Mutations of an antibody Fv at an arginine-centred site on YkfF

An arginine projecting from a helix of the bacterial UPF0401 protein YkfF lay at the centre of this site, where the heavy and light chains of an antibody Fv met around it. All structures were computed, and each mutation's effect on binding was judged from a model rather than measured.

Target sequence: MTQSVLLPPGPFTRRQAQAVTTTYSNITLEDDQGSHFRLVVRDTEGRMVWRAWNFEPDAGEGLNRYIRTSGIRTDTATR

Starting Fv: VH: EVQLVQSGAEVKKPGESLRISCKGSGYNFTSGEIEWVRQMPGKGLEWMGDINTKYLPTNYSPSFQGHVTISADKSISTAYLQWSSLKASDTAMYYCARVYVTSNSYDEYWGQGTLVTVSS VL: DIVMTQTPLSLPVTPGEPASISCKSSQSLFDSKKGKNFLTWYLQKPGQSPQLLIYWATNRASGVPDRFSGSGSGTDFTLKISRVEAEDVGVYYCQNDLSLHPTFGQGTKLEIK

In silico complex, binder last:
Amino acid sequence: MTQSVLLPPGPFTRRQAQAVTTTYSNITLEDDQGSHFRLVVRDTEGRMVWRAWNFEPDAGEGLNRYIRTSGIRTDTATR
Amino acid sequence: EVQLVQSGAEVKKPGESLRISCKGSGYNFTSGEIEWVRQMPGKGLEWMGDINTKYLPTNYSPSFQGHVTISADKSISTAYLQWSSLKASDTAMYYCARVYVTSNSYDEYWGQGTLVTVSS
Amino acid sequence: DIVMTQTPLSLPVTPGEPASISCKSSQSLFDSKKGKNFLTWYLQKPGQSPQLLIYWATNRASGVPDRFSGSGSGTDFTLKISRVEAEDVGVYYCQNDLSLHPTFGQGTKLEIK
């Protein structure tokens, strides 16, 4: 699939985050406290290269940049 | 005791606007999400959308995007489902549900439903 | 969207007997990062709101009797009632709780006969 699974440009819901984390192996939902949590982008060595909380005014915009350029799909058929 | 109390039954005509409510009590209203579910007469359940009640982002089913608006007022612990122009096909029972999910827990409570009847 | 298919759609049972409801999803509901299947079961008793029975495929919600159990993984899930009681009548729904837009099965109507 060539289309990215993206977030809304600002804050996002748990289901919007879940769609991203199920699609991209290098993006995880962390520090989950129910009403707030963050998405974390990691490199192949596990190092955090980006993060945003679900409540940040530009959270989705920042994460979408990494999704488009660096997202690693969880497609088990090819990798 | 967690409770979600929804506004009363509505009888409306096509083209009219409507806002129904879902008031939460017995828990921290800004914890988790409120979801809206439609059940047409004699039919199953359909997920309509949700809202994070602390920061207010929304997520809509494509079937309802642009037709309904989900919102919340934290100061009175109330979520809303709103139509700007009702259709006869909007006749249904509408439920709100409070959903609180973490890595270790899953809590969910439902309102009693609001019957909306839209007829000429 | 993930299509959820329940069988049977109608399930007449004799009180005291076991019952089993199948739910199949068009795509896997397993999230390997969380190690969970995002499949939820609900019961809607006559004239009532839906109530949560099982979350993450196998976990009973608070207050749900232990005669209810969920099993399965990936795309195939089962709800079992070990001994049906009169209070168990109603419509049972499975739900894809994984995707951006959750989807429900068609429902299984359990009746006493």
């Amino acid at each position: 699939m060539t289309q990215s699974v993206l977030l809304p440009p600002g804050p996002f819901t748990r289901r919007q985050a879940q769609a991203v984390t199920t699609t991209y192996s290098n993006i995880t939902l962390e520090d989950d406290q129910g009403s707030h949590f963050r998405l974390v982008v990691r490199d192949t060595e596990g190092r955090m290269v980006w993060r945003a909380w679900n409540f940040e005014p530009d959270a989705g915009e920042g994460l979408n940049r990494y999704i488009r350029t660096s997202g690693i799909r969880t497609d088990t058929a090819t990798r | 005791e967690v409770q979600l109390v929804q506004s009363g039954a509505e009888v409306k005509k096509p083209g009219e606007s409507l806002r129904i409510s879902c008031k939460g009590s017995g828990y921290n209203f800004t914890s988790g999400e409120i979801e809206w579910v439609r059940q047409m007469p004699g039919k199953g359940l359909e997920w309509m959308g949700d809202i994070n009640t602390k920061y207010l982002p929304t997520n809509y089913s494509p079937s309802f995007q642009g037709h309904v608006t989900i919102s919340a007022d934290k100061s009175i612990s109330t979520a809303y489902l709103q139509w700007s122009s009702l259709k006869a096909s909007d006749t249904a029972m509408y439920y709100c549900a409070r959903v609180y999910v973490t890595s270790n827990s899953y809590d969910e409570y439902w309102g009693q439903g609001t019957l909306v009847t839209v007829s000429s | 969207d993930i299509v959820m298919t329940q069988t049977p759609l109608s399930l007449p049972v004799t009180p005291g007997e076991p019952a089993s409801i199948s739910c199949k999803s068009s795509q896997s509901l397993f999230d390997s990062k969380k190690g969970k299947n995002f499949l939820t079961w609900y019961l809607q008793k006559p004239g009532q709101s839906p109530q949560l029975l099982i979350y993450w495929a196998t976990n009973r919600a608070s207050g749900v009797p232990d005669r209810f159990s969920g099993s399965g993984s990936g795309t195939d899930f089962t709800l079992k009632i070990s001994r049906v009681e009169a209070e168990d009548v109603g419509v049972y729904y499975c739900q894809n709780d994984l995707s951006l837009h959750p989807t429900f099965g068609q429902g299984t109507k359990l009746e006493i006969k």

Antibody residues carry the prefix H: or L: and are numbered sequentially along each chain, while target residues have no prefix. In the starting model, the central arginine, Arg15, formed salt bridges with H:Glu35, H:Asp50 and L:Asp97. The light chain followed the helix through Gln18, Ala19 and Thr22, and the heavy chain covered the loops at Pro11 to Thr13 and Gly34 to His36. Each design was made from, and compared with, the best one so far, called the parent.

The first design carried H:D50N, which changed a CDR-H2 aspartate paired with Arg15. This mutation was expected to reduce affinity, and the parent was retained. No reliable pose emerged. Asparagine has nearly the shape of aspartate but no charge, so the arginine probably needed an anionic partner here.

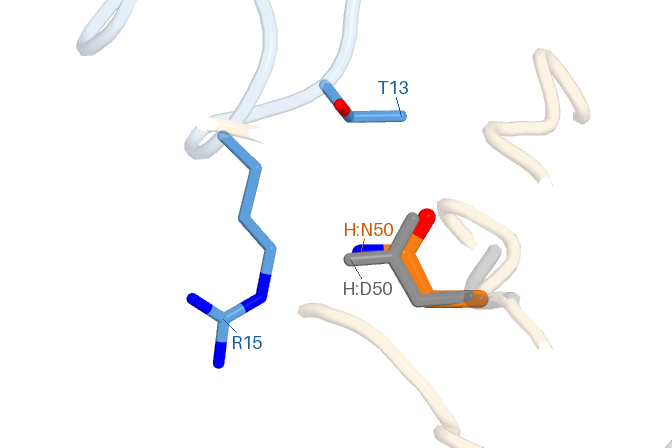
H:D50N overlaid on the parent pose near Thr13 and Arg15, with the old side chain gray, the new one orange and target residues blue. Here and below, any dashes link polar atoms that lie close in one sampled model; the text follows the consensus of the predictions, so the two can differ.

The next design combined H:P57K with L:D97E. H:Pro57 had rested against Pro11, Phe12 and Thr13, while L:Asp97 paired with Arg15 and hydrogen-bonded to Gln18 through its backbone. A large reduction in affinity was predicted, and both were discarded. The complex could not be modelled with confidence. Lysine may have suited the largely nonpolar patch poorly, or the longer glutamate may have misplaced its charge, but the effects were not separated.

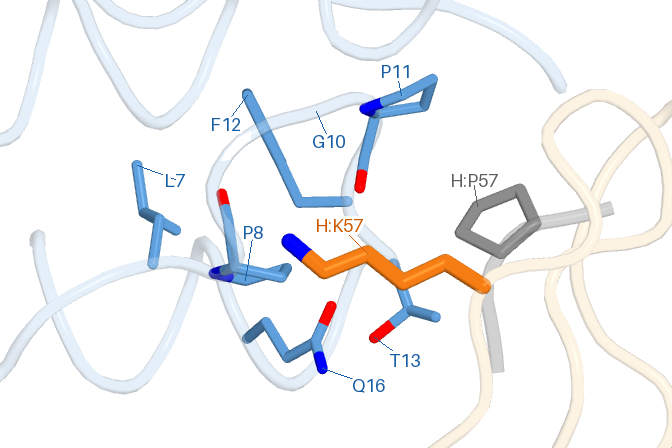
H:P57K overlaid on the parent pose beside Pro11, Phe12 and Thr13.

H:N52R and H:T58S were then made together in CDR-H2. H:Asn52 had hydrogen-bonded to the backbone of Ser35, and the backbone of H:Thr58 to Gln16. The pair was expected to reduce affinity sharply and was not kept. Without a dependable pose, the cause remained uncertain, although a bulky cation near Arg14 and Arg15 seemed a likelier burden than the loss of threonine's methyl group.

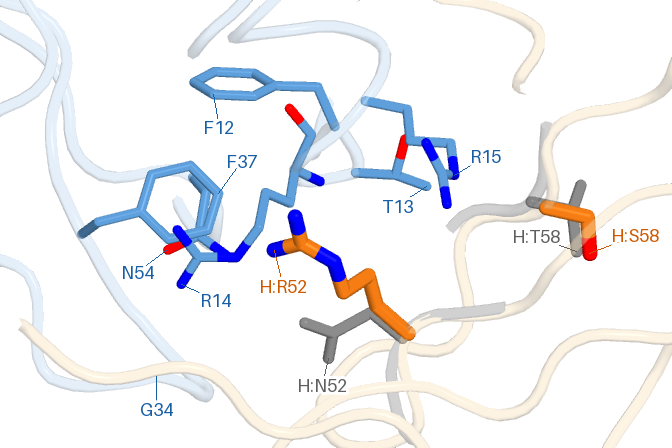
H:N52R and H:T58S overlaid on the parent pose near Arg14, Arg15 and Gly34.

H:K54E reversed the charge of a CDR-H2 lysine that lay against Ser35. The change was expected to enhance affinity, and this design became the parent. Glutamate kept the contact and added a hydrogen bond to Ser35. A carboxylate readily accepts such a bond from a hydroxyl, and it may also have been more welcome than lysine at an arginine-bearing site.

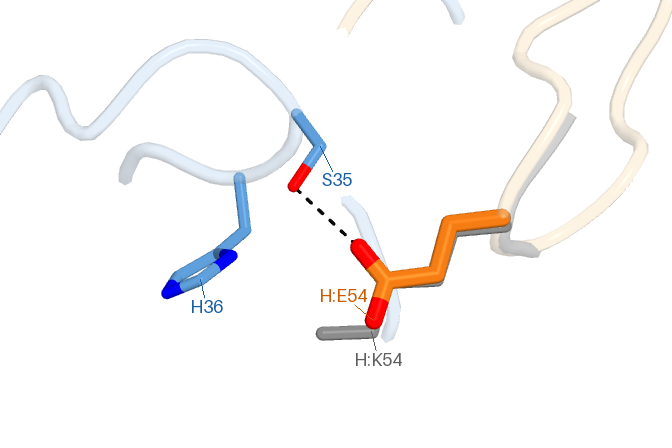
H:K54E beside Ser35 and His36.

Another design paired H:T102S in CDR-H3 with L:S32Y in CDR-L1. The threonine had grazed Arg14, Asp32 and Gly34, and the serine had grazed Thr74. Predicted affinity was essentially unchanged, so the parent stood. L:Tyr32 settled against Thr74, whereas H:Ser102 only brushed Asp32. H:Glu54 lost its packing on Ser35 and L:Asp31 a hydrogen bond to Thr22, which may have offset the new contact.

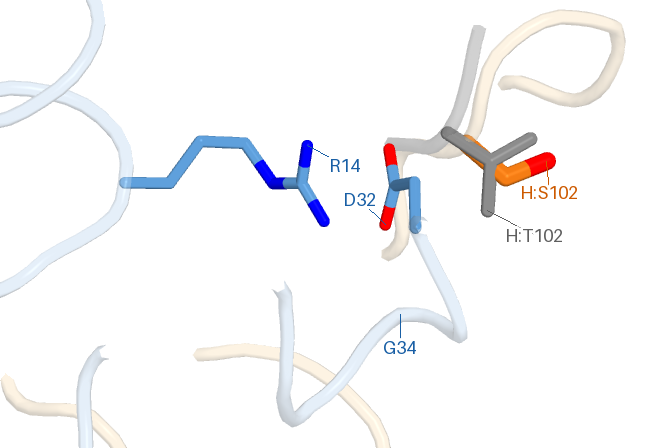
H:T102S near Arg14, Asp32 and Gly34.

In CDR-H1, H:S31N, H:G32R and H:E33R were introduced at once. The serine and glycine had made only faint contact with Ser35, while H:Glu33 hydrogen-bonded to the backbone of Arg14. Affinity was expected to fall steeply, and the design was set aside. It gave no credible pose. Removing an acid and adding arginines near Arg14 and Arg15 plausibly caused repulsion and crowding, though no single mutation could be blamed.

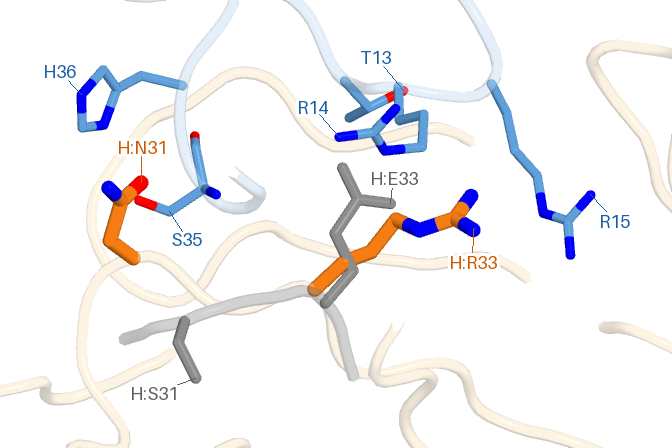
H:E33R and H:S31N overlaid on the parent pose near Arg14, Arg15 and Ser35.

H:S31E alone altered the same serine at the fringe of Ser35. Little effect on affinity was expected, and the mutation was not adopted. Glutamate contacted Ser35 just as lightly, consistent with a peripheral position. H:Tyr55 gained a hydrogen bond to His36, while the packing of H:Glu54 on Ser35 and the bond from L:Asp31 to Thr22 disappeared.

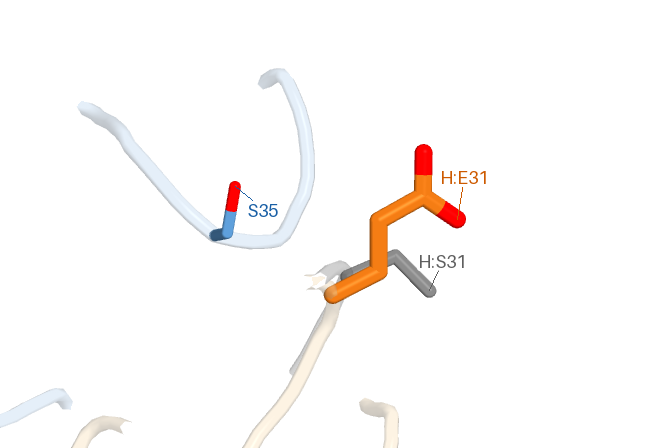
H:S31E near Ser35.

H:S103N replaced a CDR-H3 serine whose backbone hydrogen-bonded to Asp32. The model suggested comparable affinity, and the parent remained. Asparagine only skimmed Asp32, and the bond between L:Asp31 and Thr22 was also absent. These hydrogen bonds apparently contributed little.

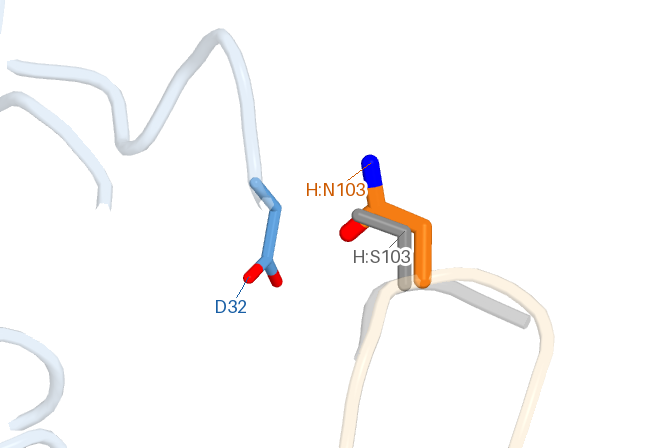
H:S103N near Asp32.

H:Y55T was combined with L:L39V. The CDR-H2 tyrosine had leaned on His36 and Phe55, whereas the CDR-L1 leucine had no persistent target contact. Together they were expected to enhance affinity, and both were carried forward. H:Thr55 lay against Pro11 and Phe55, H:Glu54 moved its hydrogen bond from Ser35 to His36, and H:Glu33 gained contact with Thr13. H:Trp47 no longer packed against Arg15, and H:Asn52 lost its bond to Ser35. The smaller side chain may have let CDR-H2 reseat, but an indirect contribution from L:Val39, which stayed off the target, could not be excluded.

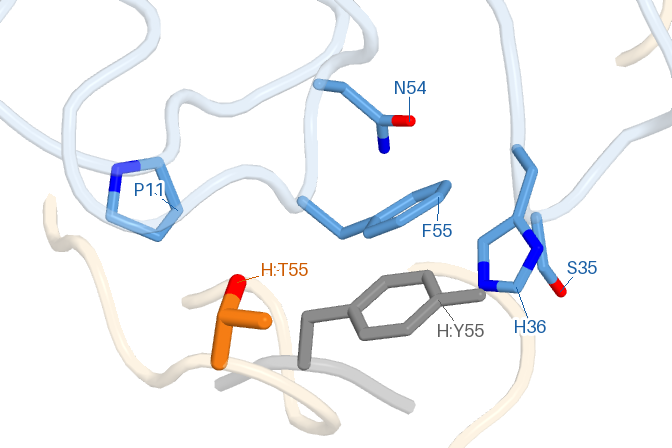
H:Y55T among Pro11, His36 and Phe55.

H:E33Q exchanged acid for amide at the residue that now touched Thr13 and bonded to the Arg14 backbone. This was expected to reduce affinity greatly, and glutamate was retained. The variant could not be placed reliably on the target. Because glutamine preserves size and can still form hydrogen bonds, the result pointed to the negative charge, in keeping with the earlier design containing H:E33R.

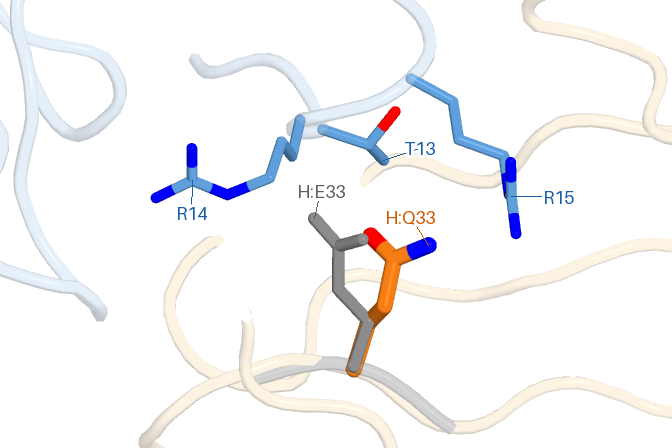
H:E33Q overlaid on the parent pose near Thr13, Arg14 and Arg15.

H:Y100N and H:Y106E replaced CDR-H3 tyrosines that had respectively covered Gly34 and brushed Arg15. Lower affinity was expected, and neither was kept. Neither new residue held a lasting target contact. H:Thr30, H:Ser31 and H:Asn52 gained hydrogen bonds to Ser35, but the bonds from H:Val101 to Arg14 and H:Glu54 to His36 were lost, as was the contact of H:Thr55 with Pro11. The aromatic rings may have supported CDR-H3 in a way that smaller polar groups could not.

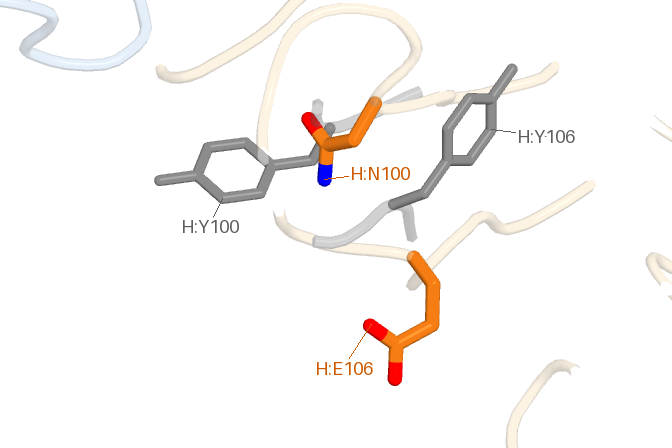
H:Y100N and H:Y106E, with the parent overlaid on the new pose and no target residue near enough to draw.

H:E54K restored the original lysine where glutamate had been packing against and hydrogen-bonding to His36. The reversal was expected to reduce affinity markedly and was rejected. Lysine still touched His36 but made no hydrogen bond, and H:Glu33 and H:Thr55 lost contact with Thr13 and Pro11, respectively. New bonds from the CDR-H1 backbone to Ser35 evidently did not compensate. Glutamate was thus preferred in both backgrounds, probably for its charge and its ability to accept a hydrogen bond from this loop.

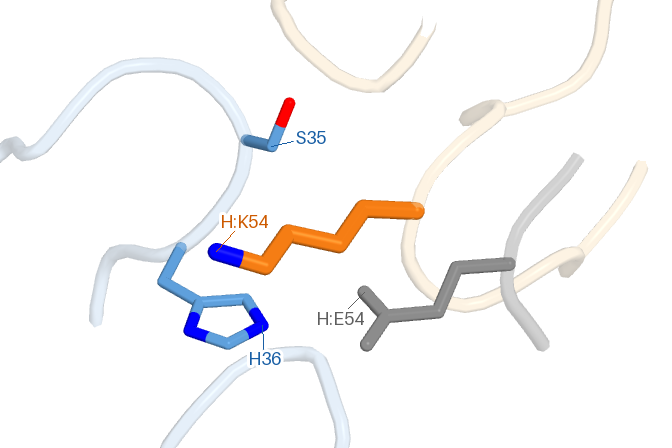
H:E54K beside Ser35 and His36.

H:V99L lengthened a CDR-H3 side chain that had no regular contact with the target. An enhancement of affinity was expected, making this the new parent. Leucine just reached Arg15. So faint a contact hardly explained the gain, although better filling of the space beside the arginine was possible.

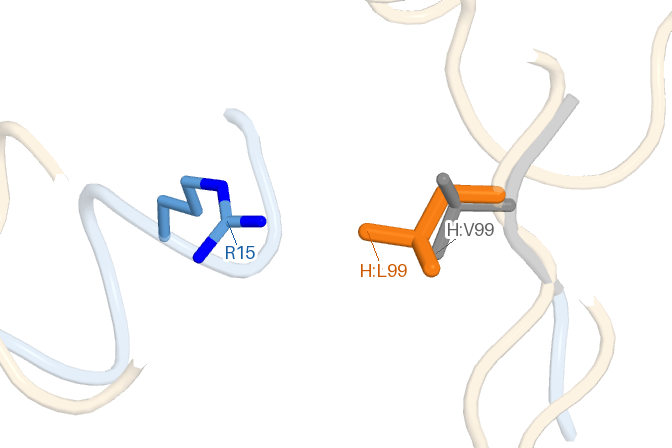
H:V99L near Arg15.

H:T30Y put an aromatic ring in place of a CDR-H1 threonine that lightly touched Ser35. It was expected to reduce affinity, so threonine stayed. The tyrosine found no stable contact with the target, and the contacts offered little further explanation.

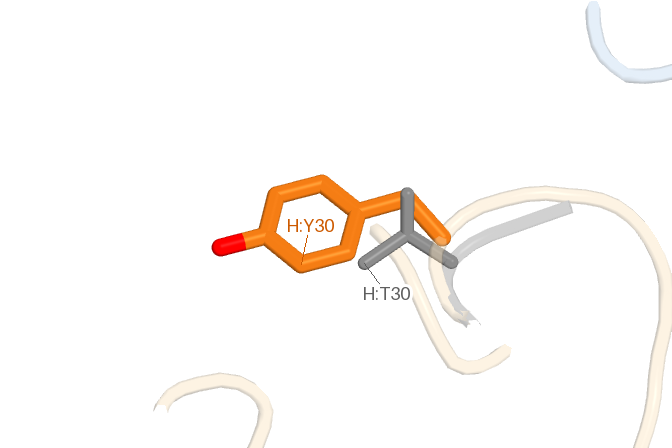
H:T30Y, with no target residue near enough to draw.

A further design brought together H:S31E, H:T102K and L:F38Y. H:Ser31 had grazed Ser35, H:Thr102 had rested on Gly34, and L:Phe38 on Gln18. The combination was expected to enhance affinity and was adopted. Each new residue kept its predecessor's contact. L:Lys34 gained a hydrogen bond to the Leu29 backbone and L:Lys33 packed against Ser25, while H:Ser103 lost a hydrogen bond to Asp32. Lysine may have complemented the nearby Asp32, though no salt bridge appeared, and tyrosine offered a more polar ring to Gln18. H:S31E had been neutral in an earlier parent, but the credit could not be assigned.

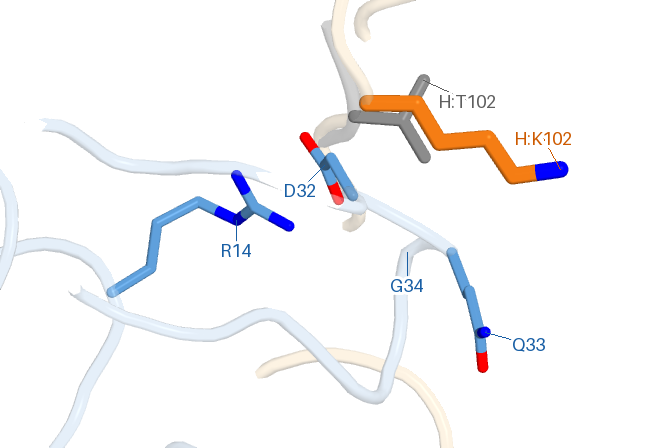
H:T102K near Arg14, Asp32, Gln33 and Gly34.

This design was the best overall, with a confidently modelled interface and a predicted affinity far above that of the starting Fv. It carried H:S31E, H:K54E, H:Y55T, H:V99L, H:T102K, L:F38Y and L:L39V.

Final Fv: VH: EVQLVQSGAEVKKPGESLRISCKGSGYNFTEGEIEWVRQMPGKGLEWMGDINTETLPTNYSPSFQGHVTISADKSISTAYLQWSSLKASDTAMYYCARLYVKSNSYDEYWGQGTLVTVSS VL: DIVMTQTPLSLPVTPGEPASISCKSSQSLFDSKKGKNYVTWYLQKPGQSPQLLIYWATNRASGVPDRFSGSGSGTDFTLKISRVEAEDVGVYYCQNDLSLHPTFGQGTKLEIK

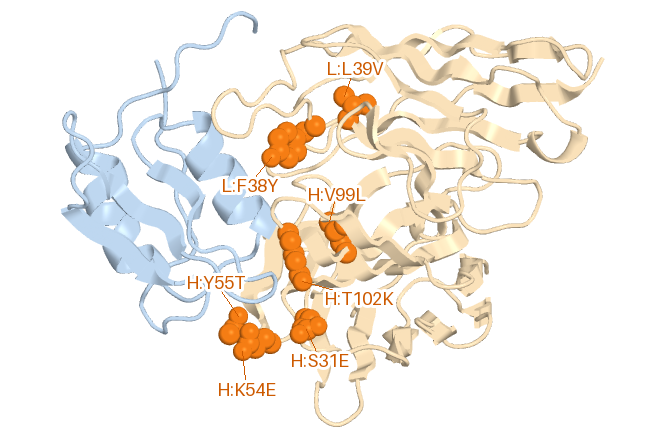
The final complex, with the target pale blue, the Fv pale orange and the mutated side chains as orange spheres.

The predictions favored an acidic surface around Arg14 and Arg15. H:Asp50 and H:Glu33 needed their carboxylates, since even the matching amides were disfavored, and H:Glu35 and L:Asp97 completed the surroundings of Arg15. Glutamate was preferred at H:54, facing Ser35 and His36, and leucine at H:99. Compact residues at H:55 and H:57 against Pro11, and aromatic rings at H:100 and L:38 against Gly34 and Gln18, were also favored, although these were varied only in combination. L:Lys33, bonded to the backbone of Thr21, Tyr24 and Ile27, and L:Leu98 and L:Leu100 along the helix contributed contacts that went untested. The models argued against neutralizing the central acids, adding bulk at H:30, or placing cations in CDR-H1 and CDR-H2, whereas lysine was accommodated at H:102, toward Asp32.